Student: The target is the insect protein MIX23, or possibly one domain of it. Its sequence is: MMICPDFLEFQDNLKKMRILDDKIVYALNTSIPTESFKNKVDATSACQDLHAQIQKGHTERESVIKNCILATAESVKNLKAAKEANPNDFEILKNLKAEQKKLRLLQTEISVEEVIREKTNKLFTEKCRSYFKPDTL

The starting binder is a nanobody, numbered sequentially along its chain: QVQLQESGGGLVQAGGSLRLSCAGSGRTSSIHQMAWFRQAPGKEREFVSSIILKVDLTVYRDSVKGRFTIARDNAANAVYLQMNSLKPEDTAVYYCAARLRGERDGYWGQGTQVTVSS

Backbone model:
């Protein structure tokens, strides 16, 4: 079960996970497949493995983002209820505002993630379509 | 120009392990990608694994994934292939290959024999 850390820790973790796409984009642009070694089976094997790495990485990141959004949304719901029960409690208001900000920032990360995934998948398809046609592309 | 020399081959029983090394000389600072290939008697040379050095991205043929690991030596422009859980079908001459930045053709070593007995 994934725990949703504070936003800065979450953002740092997500940034580290996104390095995978940078590496794959670099590989696709410079060395994919192993055409320089003149073996068609090599290109198919390389594209198959890269596709698996892409799918695993994108699935893991999607799960991390969605779980944090769900946890933060639940926290916001609970704080709204606490505010109704104690409308003059400054600490509840402060915590509600912080969690609402965290939720907006997490939703922005969904949009960033979609752009990154689209870029990686588009380049993968461009470079690997003649060697490998996976079910999910 | 780059010269590549493999080492570490030998005879091992099934289930055993070997580590192959590939040492480069010459224009090794220009090496962009290194790879291992293998060729069994009567068969075509086949891709085993590769690494893109700048980003440390590794690729494996499906039949060796989880059993073999390619990595570079931190102290040299060299790579190794750790081969675990070896099977008789892994028996082959293993070749190291390198591709230099900006070049499409690769450089090849002379190969090292790996024999896995059942």
């Amino acid at each position: 079960m994934m725990i949703c850390p504070d936003f800065l820790e979450f953002q740092d973790n997500l940034k580290k996970m996104r390095i995978l796409d940078d590496k794959i984009v670099y590989a696709l642009n410079t060395s994919i497949p192993t055409e320089s070694f003149k073996n068609k089976v090599d290109a198919t094997s390389a594209c198959q493995d890269l596709h698996a790495q892409i799918q695993k990485g994108h699935t893991e990141r999607e799960s991390v983002i969605k779980n944090c959004i769900l946890a933060t949304a639940e926290s916001v719901k609970n704080l709204k209820a606490a505010k109704e029960a104690n409308p003059n409690d400054f600490e509840i208001l402060k915590n509600l505002k912080a969690e609402q900000k965290k939720l907006r920032l997490l939703q922005t990360e969904i949009s960033v993630e979609e752009v990154i995934r689209e870029k990686t998948n588009k380049l993968f398809t461009e470079k690997c379509r003649s060697y490998f046609k996976p079910d999910t592309l | 120009q780059v010269q590549l020399q493999e080492s570490g081959g030998g005879l091992v029983q099934a289930g055993g392990s070997l580590r192959l090394s590939c040492a480069g000389s010459g224009r090794t600072s220009s090496i962009h990608q290194m790879a291992w290939f293998r060729q069994a008697p009567g068969k075509e040379r086949e891709f085993v694994s590769s690494i893109i050095l700048k980003v440390d991205l590794t690729v494996y043929r499906d039949s060796v994934k989880g059993r073999f690991t390619i990595a570079r030596d931190n102290a040299a422009n060299a790579v190794y292939l750790q081969m675990n859980s070896l099977k008789p079908e892994d028996t082959a001459v293993y070749y190291c290959a390198a591709r230099l930045r900006g070049e499409r053709d690769g450089y090849w070593g002379q190969g090292t024999q790996v024999t896995v007995s059942s």

Where does it sit?

Tutor: Across a loop of the target and the helices on either side. All structures and outcomes here come from prediction, with no binding measured. Each variant is built on the incumbent, the best design so far.

Student: Binder Leu57, in CDR2, touches target Lys23 and Ile24. Arg104, in CDR3, salt-bridges target Glu35 and makes a backbone hydrogen bond to Ser36. True or false: L57F/R104P binds less tightly than the incumbent.

Tutor: True, far less tightly in the prediction, with no reliable placement. Phenylalanine may crowd the helix, or proline may distort CDR3.

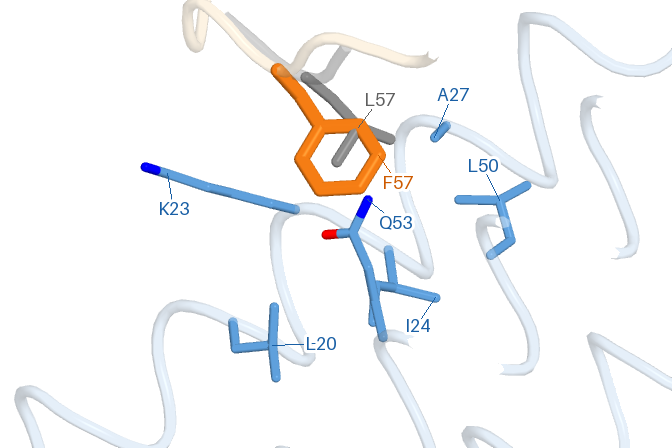
L57F near target Lys23 and Ile24, with the old side chain gray, the new one orange and target residues blue. Each close-up shows one of several predicted models, with close polar atoms joined by dashes; some don't hold up in repeat predictions, and the text doesn't count them.

Student: Binder Ala35, in CDR1, lies against target Phe37. How does A35W/L57M, which also replaces that leucine, affect recognition?

Tutor: Predicted recognition suffers badly, and the docking is uncertain. Tryptophan may not fit alanine's space, though methionine could also contribute.

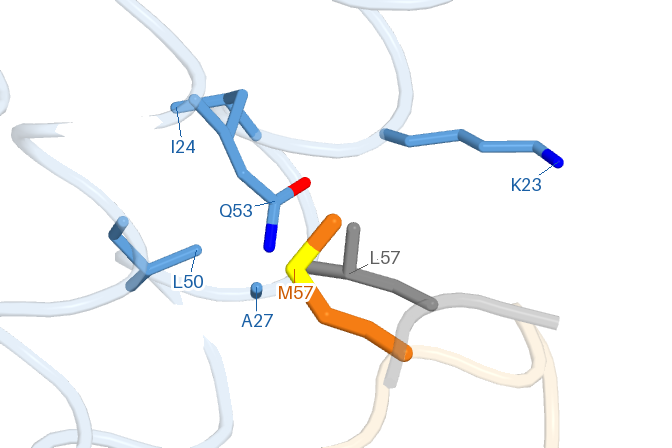
L57M near target Lys23 and Ile24.

Student: In CDR1, His32 touches target Tyr26 and hydrogen-bonds to Thr30 and Ser31. In CDR2, Thr58 makes a backbone hydrogen bond to target Gln53. Will the target be bound less tightly after H32Y/T58I?

Tutor: Yes, much less tightly in the model, with no dependable arrangement. Both replacements add bulk, but neither can be blamed individually.

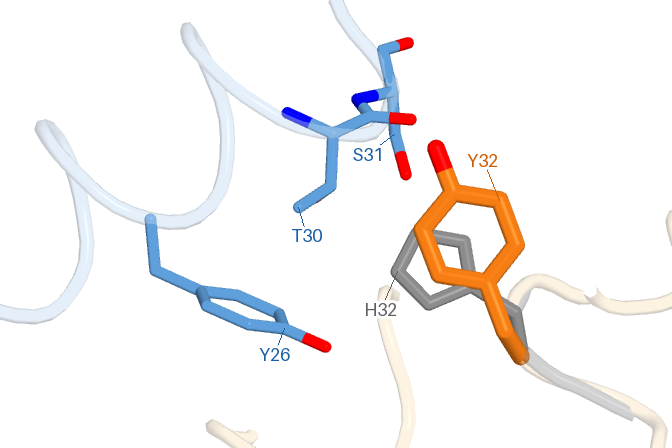
H32Y, overlaid on the earlier pose, near target Tyr26, Thr30 and Ser31.

Student: What's the binding outcome of L57N alone, at the contact with target Lys23 and Ile24?

Tutor: A predicted reduction, again without a trustworthy placement. Asparagine is about leucine's size but polar, suggesting this patch favours a hydrocarbon side chain.

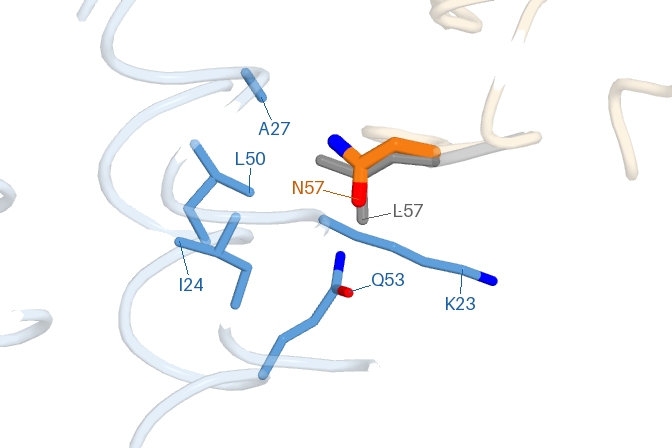
L57N, overlaid on the earlier pose, near target Lys23 and Ile24.

Student: Would R104K, changing the arginine paired with target Glu35, disrupt binding?

Tutor: No, it enhances predicted binding and becomes the incumbent. Lysine keeps the charge but only grazes Glu35, and binder Leu57 loses target Ile24. The salt bridge looks dispensable, but the contacts don't explain the gain.

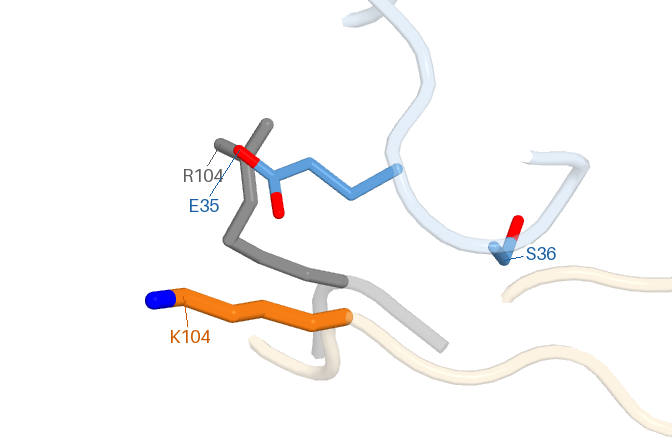
R104K near target Glu35 and Ser36.

Student: Is complex formation favoured or disfavoured by H32D, replacing the histidine beside target Tyr26, Thr30 and Ser31?

Tutor: Favoured, says the prediction, so it is carried forward. Asp32 makes no lasting target contact, but binder Arg99 gains a hydrogen bond to target Ser31. Perhaps the smaller, negative residue helps position that arginine.

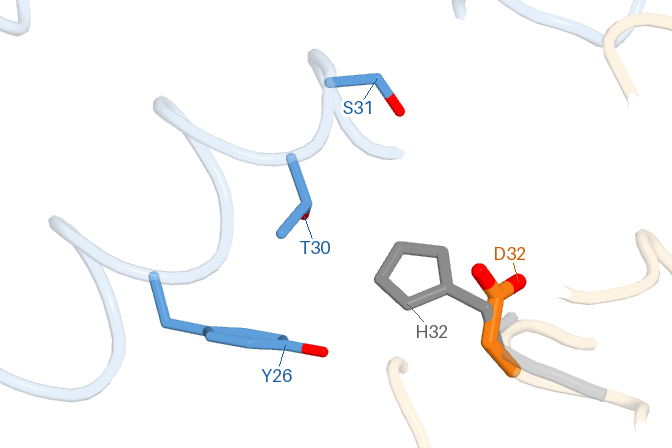
H32D near target Tyr26, Thr30 and Ser31.

Student: Ser50, in CDR2, has no consistent target contact. True or false: S50I binds less tightly than the incumbent.

Tutor: False; predicted binding is roughly equal, and the incumbent stays. Isoleucine brushes target Ile32, and binder Val59 gains target Leu50, apparently too little to matter.

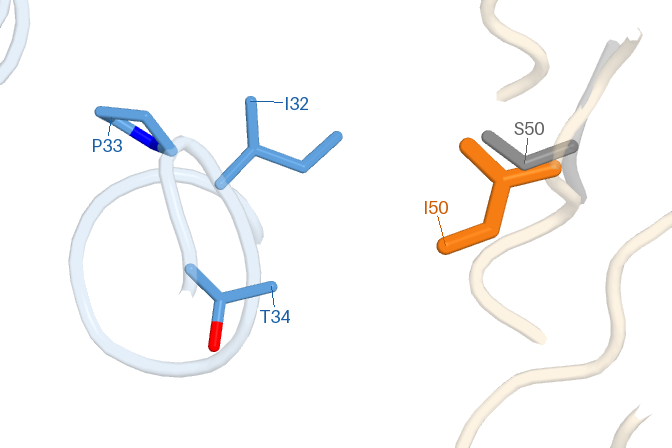
S50I near target Ile32, Pro33 and Thr34.

Student: In CDR2, Lys54 rests on target Tyr26, and Leu57 on Lys23. What does K54Y/L57R do to recognition?

Tutor: Modelled recognition suffers severely, with no credible docking. Arginine brings positive charge beside target Lys23, a plausible cost, though the tyrosine may share responsibility.

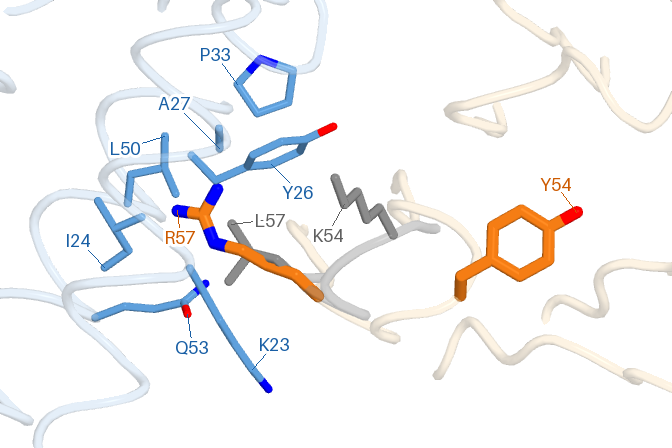
K54Y/L57R, overlaid on the earlier pose, near target Lys23, Ile24 and Tyr26.

Student: Val59, in CDR2, touches target Ala46 and Asp49. Gly106, in CDR3, skims target Ser36 and Phe37. Will the target be bound less tightly after V59F/G106T?

Tutor: Yes, less tightly, as predicted. Phe59 adds target Leu50 and Thr106 meets target Phe37. However, binder Arg99 loses target Ser31 and Ser36, and binder Trp108 loses target Phe37. The added bulk may unsettle the grip on the loop.

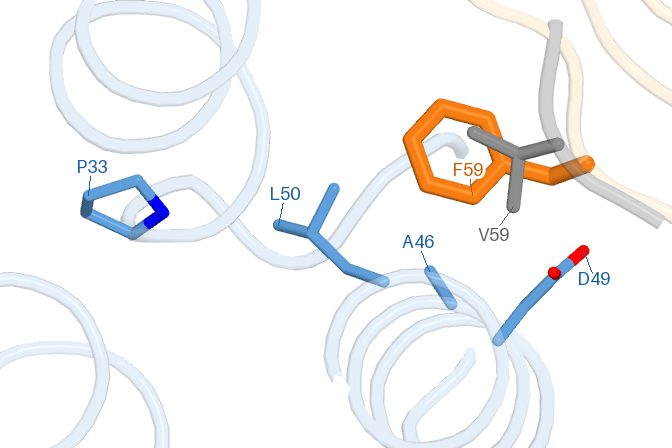
V59F near target Ala46, Asp49 and Leu50.

Student: Arg99, in CDR3, hydrogen-bonds to target Ser31 and touches Ser36 and Phe37. What's the outcome of V59I/R99D, which also replaces that valine?

Tutor: A predicted improvement, and a new incumbent. Ile59 keeps target Ala46 and Asp49 and adds Ile32 and Leu50. Asp99 hydrogen-bonds to target Ser36 and still touches Phe37. Isoleucine may fill the largely nonpolar patch better, but the credit can't be divided.

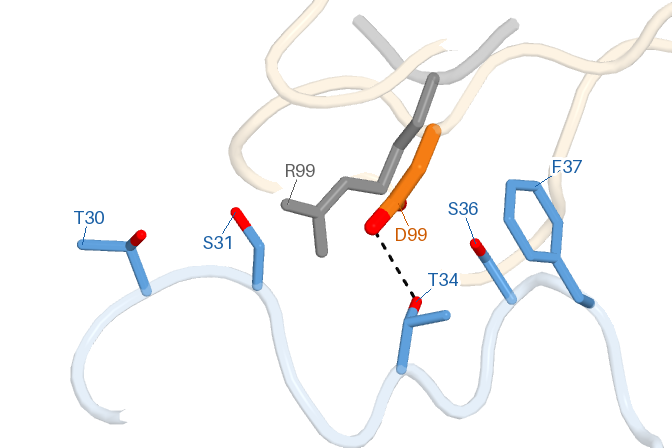
R99D near target Ser31, Ser36 and Phe37.

Student: Gln33, in CDR1, hydrogen-bonds to the backbone of target Ser31. Would Q33E/I59V, which also shortens that isoleucine, disrupt binding?

Tutor: Yes, predicted binding is heavily disrupted, leaving the placement doubtful. Glu33 may be repelled by the binder's own Asp32 and Asp99, and valine offers less surface.

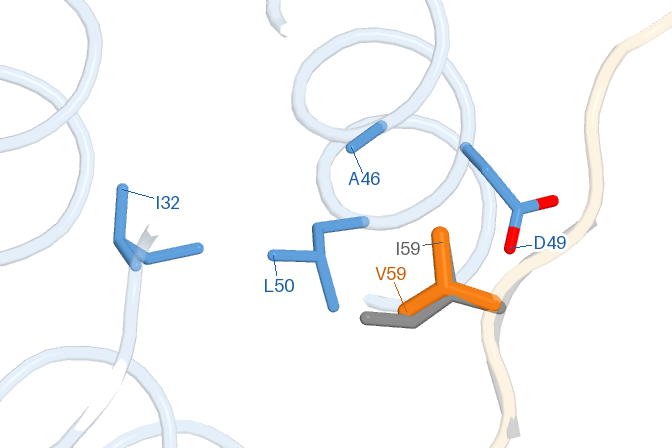
I59V near target Ile32, Ala46, Asp49 and Leu50.

Student: Is complex formation favoured or disfavoured by Q33L, which removes the amide bonding to target Ser31?

Tutor: Neither; the prediction is about level, so the incumbent stays. The binder shifts, and Leu33 meets target Lys40 and Val41. Binder Ala35 and framework Phe37 trade target Phe37 for Lys40. The gains and losses seem to cancel.

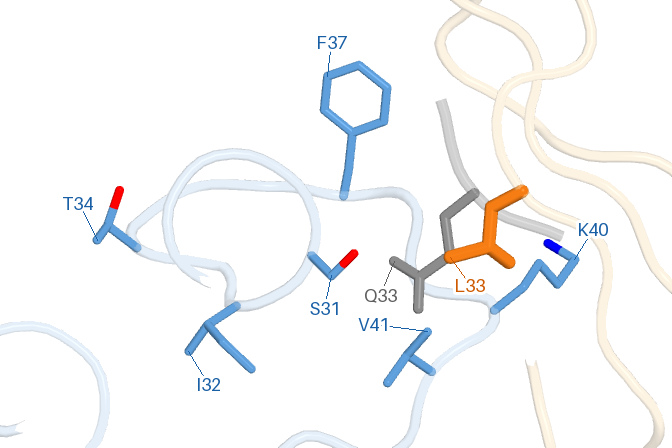
Q33L near target Ser31, Lys40 and Val41.

Student: Leu57 touches target Lys23 and Ile24, while Ile59 covers the patch around target Leu50. True or false: L57F/I59V binds less tightly.

Tutor: True, far less tightly by prediction, with no convincing pose. Phe57 has now failed with different partners, suggesting a poor fit, though it never appears alone.

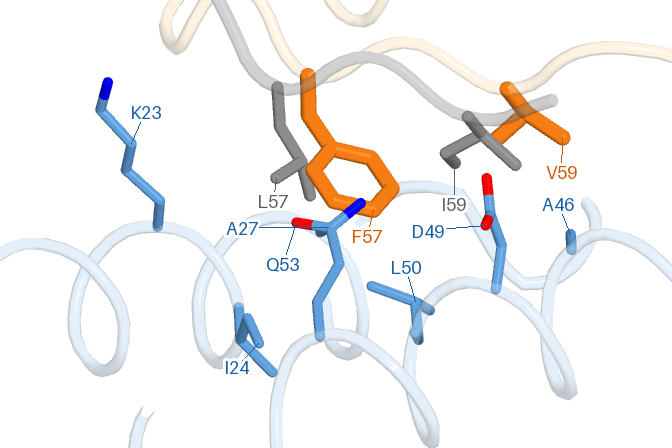
L57F/I59V near target Lys23, Ile24, Ala46 and Leu50.

Student: Gln33 bonds to target Ser31, and Asp99 contacts target Ser36 and Phe37. Could you explain the effect of Q33E/D99R on recognition?

Tutor: Predicted recognition improves, making this the incumbent. Glu33 hydrogen-bonds to target Ser31, touches Phe37 and salt-bridges Lys38. Arg99 bonds to the backbone of target Thr30 and touches Thr34 and Phe37. Binder Asp32 now hydrogen-bonds to target Tyr26, and binder Phe47 reaches Lys38. Glutamate fared badly alongside Asp99 and Val59, so arginine may supply charge balance, although keeping Ile59 could matter too.

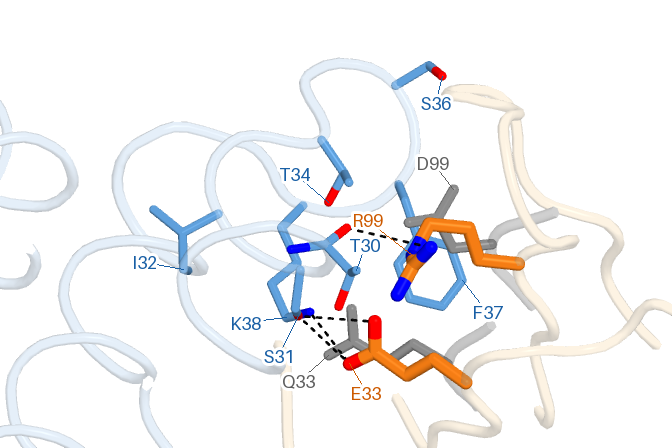
Q33E/D99R near target Thr30, Ser31, Phe37 and Lys38.

Student: Glu33 pairs with target Lys38, and Ile59 touches target Ala46, Asp49 and Leu50. Will the target be bound less tightly after E33R/I59V?

Tutor: Yes, the model expects far weaker binding. Arg33 hydrogen-bonds to target Thr30 and the backbone of Ser31 and Ile32, but the salt bridge goes. Val59 trades target Leu50 for Pro33, and binder Asp32 and Phe47 lose their recent contacts. Charge reversal near Lys38 is a plausible cause, though not isolated.

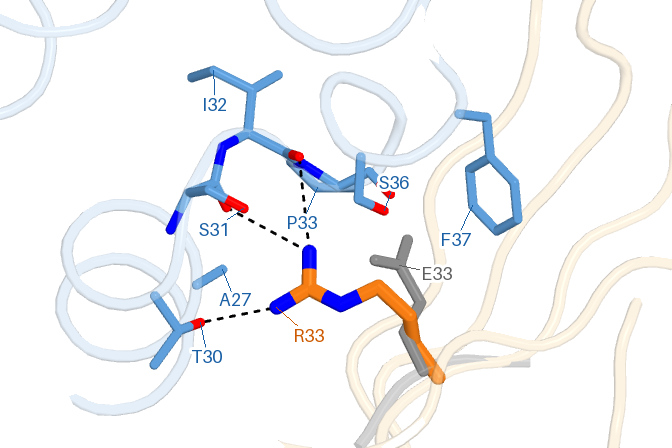
E33R near target Thr30, Ser31, Ile32 and Pro33.

Student: Which design comes out best?

Tutor: The one carrying H32D/Q33E/V59I/R104K, with Arg99 restored. Its modelled interface is confident, and its predicted binding is far better than the start's: QVQLQESGGGLVQAGGSLRLSCAGSGRTSSIDEMAWFRQAPGKEREFVSSIILKVDLTIYRDSVKGRFTIARDNAANAVYLQMNSLKPEDTAVYYCAARLRGEKDGYWGQGTQVTVSS

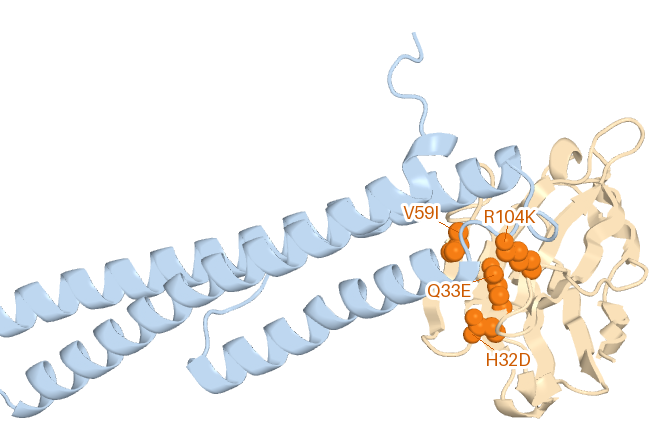
The final complex, with the target pale blue, the binder pale orange and side chains differing from the start as orange spheres.

Student: So what does this target want?

Tutor: The predictions favour surrounding target Phe37 with small Ala35 and Ala97, the binder's aromatic Phe37, and long Arg99. They favour acidic Asp32 and Glu33 facing target Tyr26 and Lys38, with arginine at 99, and lysine at 104 beside the loop.

On the helices, they favour medium aliphatic side chains: Leu57 against target Lys23 and Ile24, Ile59 against Ala46 and Leu50, and Ile52 and Val55 against Tyr26. Binder Lys65 pairs with target Asp49, while Phe47, Val55, Thr58 and Tyr60 contribute backbone hydrogen bonds.

They disfavour polar asparagine at 57. More tentatively, since these replacements come in pairs, they argue against any other change there, large aromatics at 32, 35 or 59, returning to valine at 59, arginine at 33, and making 32, 33 and 99 all acidic.